# Substitutions in an antibody Fv against tubulin-specific chaperone A

The target is tubulin-specific chaperone A from Alveolata.

Target sequence (residues carry no prefix): MPLDPALKQLQIKVGAAKRTKKEYEAYVKEEGTQRSKIDAMRTTGEEEADIKKQMEVLNDTLTVLPDARHRLQKYATELRDFLAESHQEVPVVEGEDPEVQIILEARQLLREVDQTLGTQTAEEEPAEDVAGTGGTADVGDF

Starting Fv (heavy chain H: and light chain L:, each numbered sequentially): VH: QVQLQESGPGLVKPSQTLSLTCSFSGFSLSSRFMSAGWIRQPSGKGLEWLAHIDFYDDKYYNPSLKSRLTISKDTSKNQVSLKITSVTAADTAVYFCARILVPSYDLGSWGQGTLVTVSS VL: DIQMTQSTSSLSASVGDRVTITCRASQSILGDLNWYQQKPGKAVKLLIYWADNLESGVPSRFSGSGSGTDYTLTISSLQQEDFATYFCQQGVDDTFTFGQGTKLEIK

Co-folded model of the target and the binder:
Amino acid sequence: MPLDPALKQLQIKVGAAKRTKKEYEAYVKEEGTQRSKIDAMRTTGEEEADIKKQMEVLNDTLTVLPDARHRLQKYATELRDFLAESHQEVPVVEGEDPEVQIILEARQLLREVDQTLGTQTAEEEPAEDVAGTGGTADVGDF
Amino acid sequence: QVQLQESGPGLVKPSQTLSLTCSFSGFSLSSRFMSAGWIRQPSGKGLEWLAHIDFYDDKYYNPSLKSRLTISKDTSKNQVSLKITSVTAADTAVYFCARILVPSYDLGSWGQGTLVTVSS
Amino acid sequence: DIQMTQSTSSLSASVGDRVTITCRASQSILGDLNWYQQKPGKAVKLLIYWADNLESGVPSRFSGSGSGTDYTLTISSLQQEDFATYFCQQGVDDTFTFGQGTKLEIK
């Protein structure tokens, strides 16, 4: 079935952003896993040569992360601009055709990307009324 | 520094299963970042992507061949493998493995290829 | 799903010539186009990624350009060692699709 050219472009942009988000998130998670493994190896007294090899694996991951982040930002921007330019609004939410569902998916994806990149605009609730005052260097709720 | 080497049977009879293995050096498959794939080239013809496996071990197959393909990863052996069932003479080709680089999704490192001939 | 077309299957040129090889996608691929060089008896070599980024170790006479559906590989001054077959490949979706290849023959 032939697709409207604008809908086909939307599908491609959603797919590219979704794929690059998945890939970026995998690298971020792997960085955390690799750091935990190195910490565990040090705690158990593993040989320095083995720890150094694991640190080289971590460095490879750190090298890729900036490019992966940049590409995700680029595709998110392209998707966001496409939605704004096409004037696609969500007219009705219940029982809608597939076109509206793709637009809703794209908007949700962009919110998730913002959270993943740490660029979200939504207010995050700090820990409520934990009065960490004066002199305390850290009241963190990490 | 990443090196890939294909290993295969050389000759396979029609209707049998073709099994291929790609061995990696200079890159550890124990990392969740390992992404690798298989491409083939019949003599005098173009390149055809067959399958790849990504960071989460999700598998992706060429739709025209999907029912005959199985890709797998063995991190303990540092290997990626491909099986093609019910082979015919049309499956005669040079088979390449390659590392897929993200986020560009390019095939940045290729093996030298291994010829597989399907013949009676 | 996405078809990649290299309309020229064979191209003849002389050393020193400027050569342009084209690649067309059936849909916009967002600049996710890569170029490869294949010589007999050698591993396939990545030349250009993301339409216009030169891979490390590739001579600067190679360049790429394009956007949307239309992409080109340019060799600014053809050398003897550039005799090869050149493939484009898209990577924007879950499938990898190659063009048919353009064989560059040096007169």

Every structure and outcome here is a computed prediction, with no laboratory measurement behind it.

## Trial 1: H:Tyr56Phe

H:Tyr56, in CDR-H2, rests against the target's Lys22 and Ala26, and phenylalanine removes only its hydroxyl. The variant is predicted to bind more tightly than the starting design and becomes the reference, the best design so far, on which further substitutions are made.

The ring keeps both contacts and adds Glu23, while Lys22 loses its salt bridge to H:Asp54 and its hydrogen bond to H:Tyr60. A less polar ring may settle against this helix well enough to outweigh those losses.

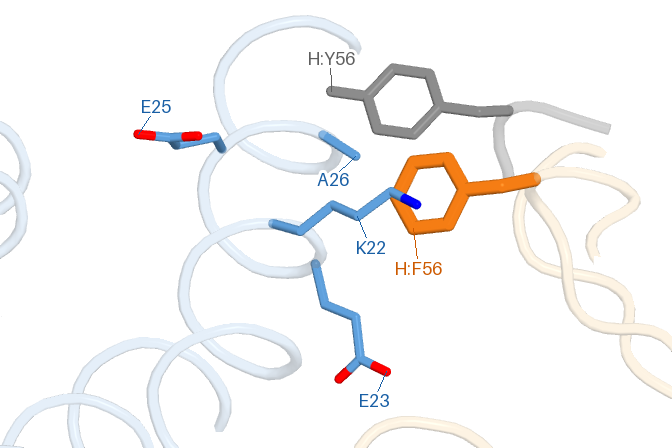
H:Tyr56Phe, with the old side chain gray, the new one orange, and target residues Lys22, Glu23, Glu25 and Ala26 blue. Here and below, any dashes link polar atoms that lie close in one sampled model; only those that persist from model to model count as bonds in the text.

## Trial 2: L:Leu30Phe

In CDR-L1, L:Leu30 lies against Lys13, Tyr75 and Glu78 and makes a backbone hydrogen bond to Lys74. Following the change to phenylalanine, the modelled complex is far less stable, and the reference stands.

The variant cannot be placed reliably on the target, so its contacts are unknown. A rigid ring may be too bulky for the space leucine fills.

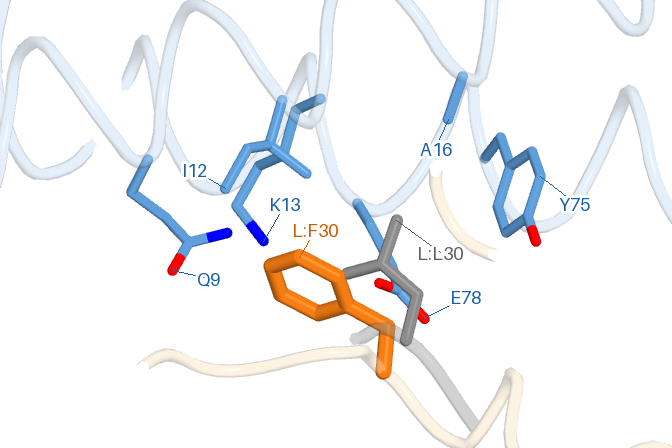
L:Leu30Phe overlaid on the reference pose, near Lys13, Tyr75 and Glu78.

## Trial 3: L:Ser28Arg

L:Ser28, in the same loop, makes a backbone hydrogen bond to Gln9. The binder bearing arginine here is expected to hold the target far worse than the reference, so serine stays.

No dependable binding geometry emerges. One possibility is that the long side chain crowds the loop's approach to the helix.

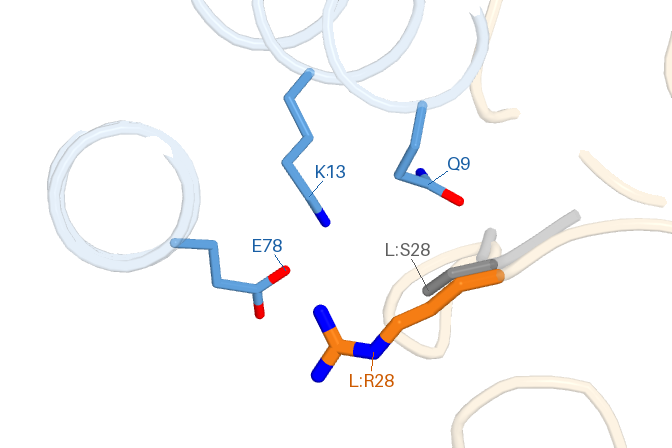
L:Ser28Arg overlaid on the reference pose, with Gln9, Lys13 and Glu78.

## Trial 4: H:Arg32Ser

H:Arg32, in CDR-H1, leans on Glu30. Shortening it to serine has an essentially neutral influence on predicted binding, and the reference is unchanged.

Serine makes no lasting contact with the target, which suggests that arginine's contact with Glu30 contributes little.

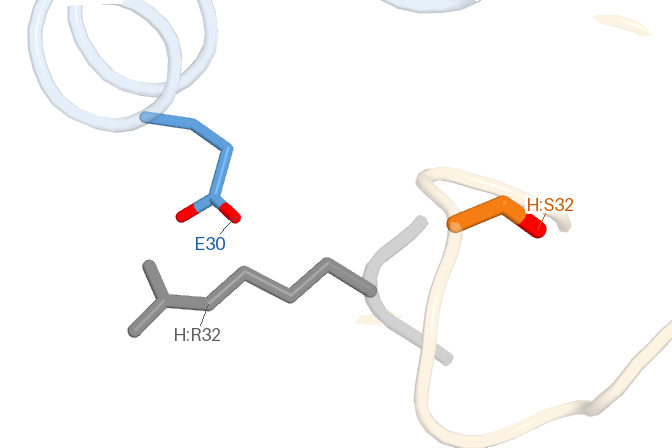
H:Arg32Ser beside Glu30.

## Trial 5: L:Thr95Val

L:Thr95 belongs to CDR-L3 but has no consistent target partner. When valine is introduced, computed binding holds steady, and the substitution is not kept.

Valine does not engage the target either. Trading a hydroxyl for a methyl preserves the branched shape and probably leaves the interface undisturbed.

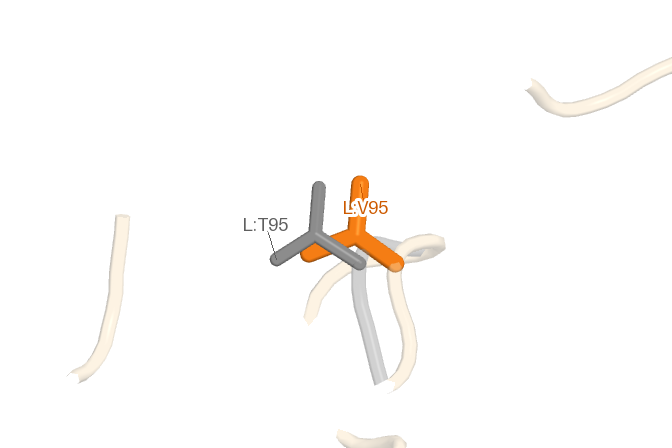
L:Thr95Val, with no target residue near enough to draw.

## Trial 6: L:Trp50Pro

The indole of L:Trp50, in CDR-L2, sits against Arg71. Bearing proline instead, the binder has about the same predicted affinity, and the reference keeps tryptophan.

Proline only grazes Arg71, but L:Asp32 gains a salt bridge to Lys74 and close contact with Tyr75. These gains may offset the lost ring, or the ring may add little to begin with.

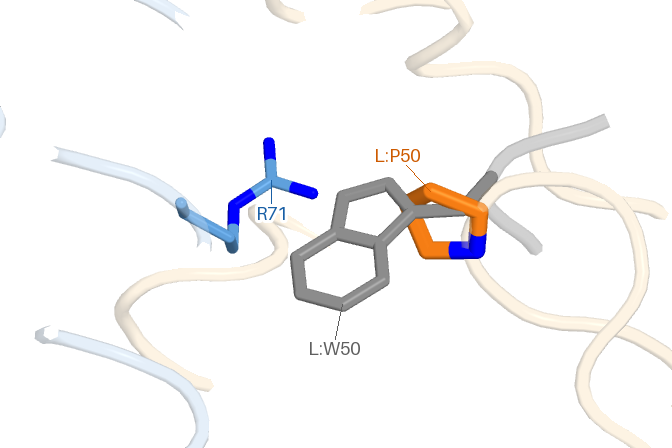
L:Trp50Pro beside Arg71.

## Trial 7: L:Leu30Tyr

Tyrosine places a hydroxyl-bearing ring where L:Leu30 meets Lys13, Tyr75 and Glu78. This variant is predicted to bind far less tightly than the reference and is set aside.

Its position on the target is uncertain. Because phenylalanine behaves similarly, bulk is a likelier cause than the hydroxyl.

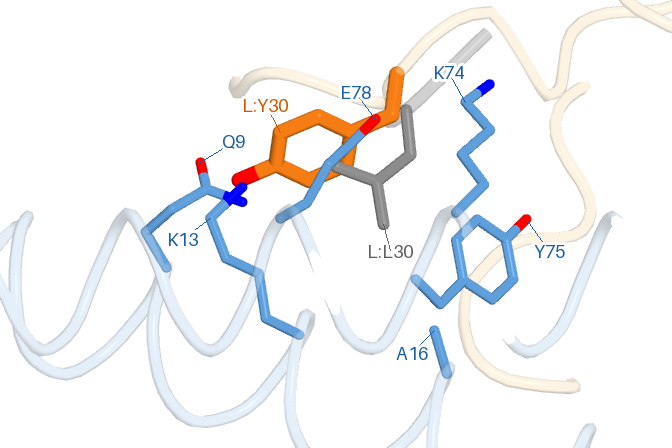
L:Leu30Tyr overlaid on the reference pose, near Lys13, Lys74, Tyr75 and Glu78.

## Trial 8: H:Tyr105Asn

H:Tyr105, in CDR-H3, touches Arg19 and Glu23 and hydrogen-bonds to the latter. After the change to asparagine, the modelled complex is about equally stable, so the reference remains.

Asparagine just brushes Arg19, while H:Phe55 picks up a contact with Glu30. The tyrosine ring and its hydrogen bond appear dispensable.

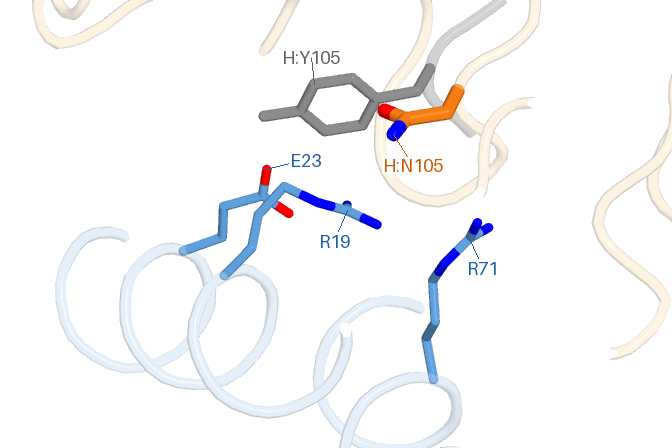
H:Tyr105Asn with Arg19, Glu23 and Arg71.

## Trial 9: L:Leu30Arg

Arginine brings length, flexibility and positive charge to the site L:Leu30 occupies among Lys13, Tyr75 and Glu78. The resulting binder is expected to stick far worse than the reference, and leucine is retained.

The prediction gives no trustworthy arrangement of the complex. Arginine could in principle pair with Glu78, but it shares greater size with both aromatic replacements, again suggesting limited room.

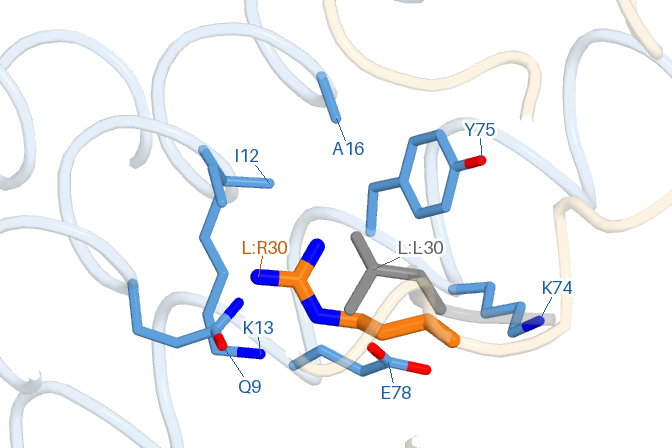
L:Leu30Arg overlaid on the reference pose, near Lys13, Lys74, Tyr75 and Glu78.

## Trial 10: L:Ser28Leu

Here a hydrophobic side chain replaces L:Ser28, whose contact is the backbone hydrogen bond to Gln9. Leucine disfavors predicted binding and is not carried forward.

The hydrogen bond survives and leucine adds packing against Gln9, so the contacts do not explain the decline. Together with the arginine result, it suggests that the loop prefers a small residue here.

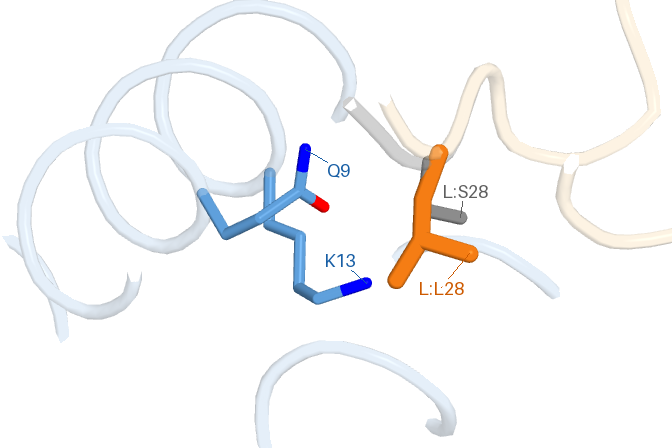
L:Ser28Leu with Gln9 and Lys13.

## Trial 11: H:Tyr105Arg

H:Tyr105 lies against Arg19 and Glu23, with a hydrogen bond to Glu23. When arginine is introduced, predicted binding improves. This variant, which also carries H:Tyr56Phe, becomes the reference.

H:Arg105 rests against the target's Arg19, bringing two positive charges together. Arginines can stack, and nearby Glu23 might soften the repulsion, but the modelled contacts offer no clear explanation for the gain.

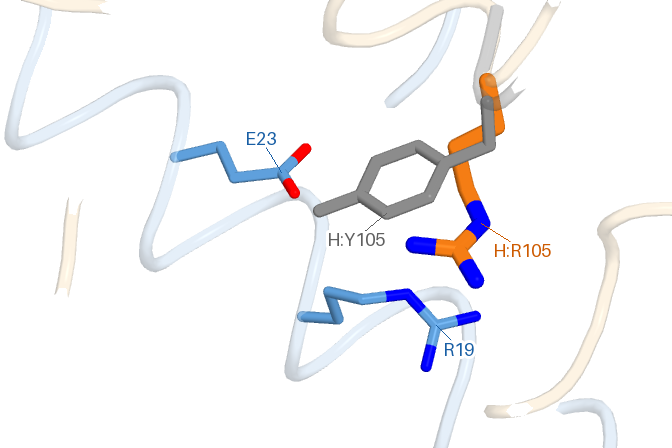
H:Tyr105Arg with Arg19 and Glu23.

## Trial 12: H:Arg32Tyr

In the new reference, H:Arg32 both touches Glu30 and forms a salt bridge with it. Bearing tyrosine here, the binder has roughly unchanged computed affinity, and arginine stays.

Tyrosine finds no stable partner. As with serine, losing Glu30 costs little, perhaps because water competes effectively for these charged groups.

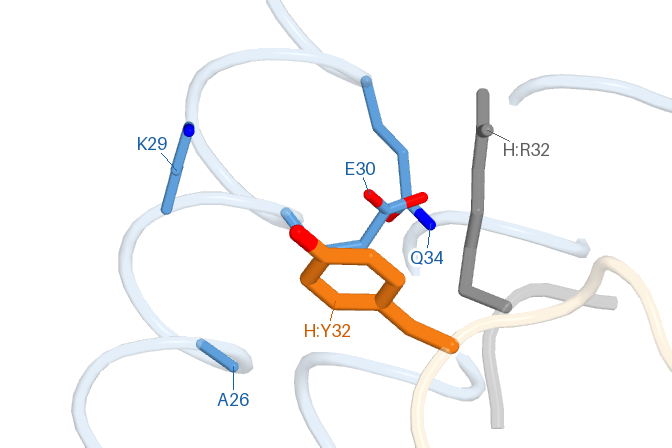
H:Arg32Tyr with Ala26, Lys29, Glu30 and Gln34.

## Trial 13: L:Asp32Glu

L:Asp32, in CDR-L1, hydrogen-bonds to Tyr75, and glutamate extends its reach by one methylene. The variant is predicted to bind about as tightly as the reference and is not adopted.

Glutamate keeps the hydrogen bond, presses against Tyr75 and forms salt bridges with Arg19 and Arg71. The cost of desolvating the charges and ordering a longer side chain may cancel the benefit.

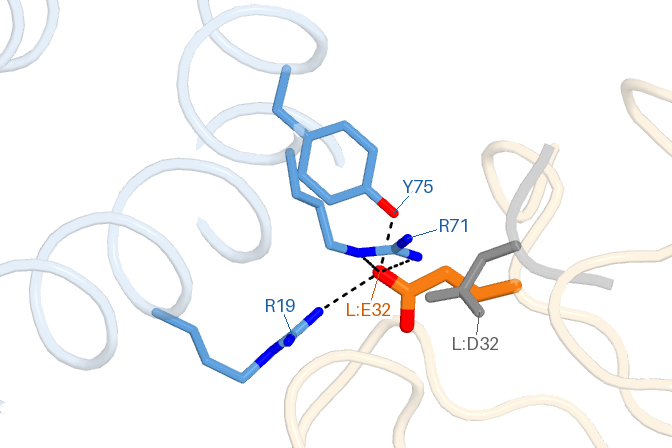
L:Asp32Glu with Arg19, Arg71 and Tyr75.

## Trial 14: H:Asp106Ser

H:Asp106 follows H:Arg105 in CDR-H3 and makes no persistent target contact. Following its replacement by serine, the modelled complex is more stable, and the substitution joins the reference.

Serine also has no regular target partner, so direct contacts cannot account for this. Removing the negative charge may alter the loop's conformation or electrostatics.

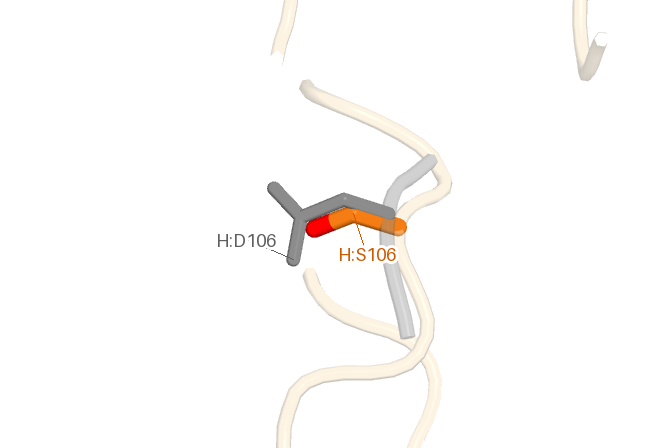
H:Asp106Ser, with no target residue near enough to draw.

## Trial 15: L:Leu30Tyr

Tyrosine is now tested in the updated reference, where L:Leu30 contacts Lys13 and Tyr75 and makes backbone hydrogen bonds to Arg71 and Lys74. The variant is expected to hold the target far worse, and the reference stands.

Tyrosine hydrogen-bonds to Lys13, lies against Lys13, Tyr75 and Glu78, and keeps the backbone bond to Lys74 but not Arg71. Salt bridges appear from H:Arg105 to Glu23, L:Asp32 to Arg71 and L:Asp94 to Arg19. However, L:Gln27 and L:Val92 both lose Ile12, and L:Ser28 loses its bond to Gln9. The larger ring plausibly pushes the light chain away from that helix, at a cost the new salt bridges do not repay.

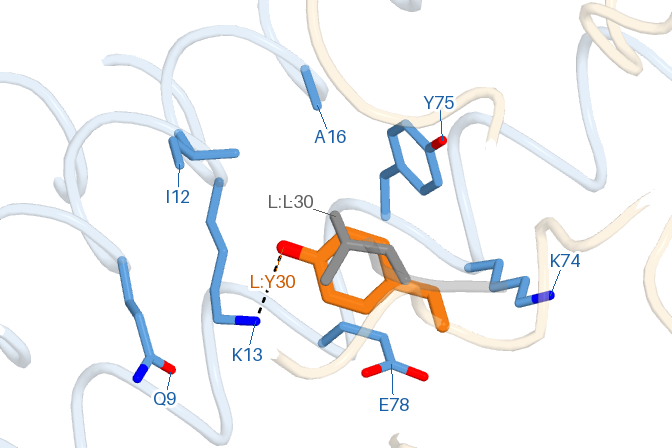
L:Leu30Tyr with Gln9, Ile12, Lys13, Lys74, Tyr75 and Glu78.

## The overall best design

The best design carries H:Tyr56Phe + H:Tyr105Arg + H:Asp106Ser and is predicted to bind far better than the starting Fv.

Its sequence: VH: QVQLQESGPGLVKPSQTLSLTCSFSGFSLSSRFMSAGWIRQPSGKGLEWLAHIDFFDDKYYNPSLKSRLTISKDTSKNQVSLKITSVTAADTAVYFCARILVPSRSLGSWGQGTLVTVSS VL: DIQMTQSTSSLSASVGDRVTITCRASQSILGDLNWYQQKPGKAVKLLIYWADNLESGVPSRFSGSGSGTDYTLTISSLQQEDFATYFCQQGVDDTFTFGQGTKLEIK

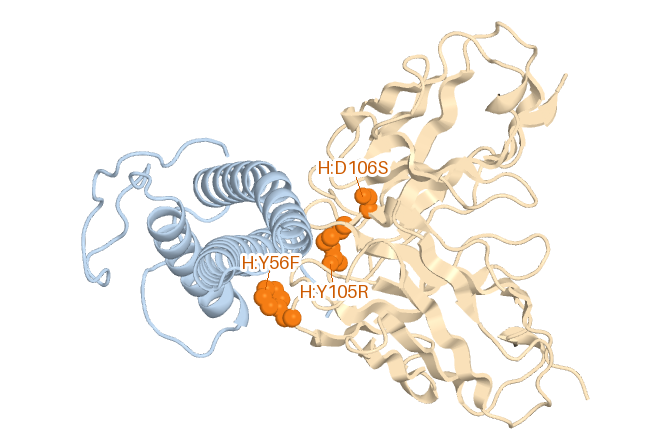
The whole final complex, with the target pale blue, the binder pale orange and side chains that differ from the start shown as orange spheres.

## What this target wants from a binder

On the heavy chain, the predictions favor phenylalanine over tyrosine at H:56, against Lys22, Glu23 and Ala26. They also favor arginine at H:105, beside Arg19, and serine over aspartate at H:106, though both mechanisms remain uncertain. H:Phe33, H:Phe55 and H:Val102 gather around Tyr27, H:Pro103 meets Asp67 and Ala68, and H:Asp58 pairs with Lys22. These residues form much of the modelled interface, but no trial tests them.

On the light chain, the predictions favor keeping leucine at L:30, against Lys13 and Tyr75, and a small serine at L:28, near Gln9. Preserving the packing of L:Gln27 and L:Val92 on Ile12 also seems advisable. H:32, L:32, L:50 and L:95 tolerate the substitutions tried, without benefit.

The changes to avoid, by these predictions, are aromatic rings or arginine at L:30 and leucine or arginine at L:28. Additional salt bridges alone do not signal better predicted binding, and a close fit of CDR-L1 against the helices appears to matter more.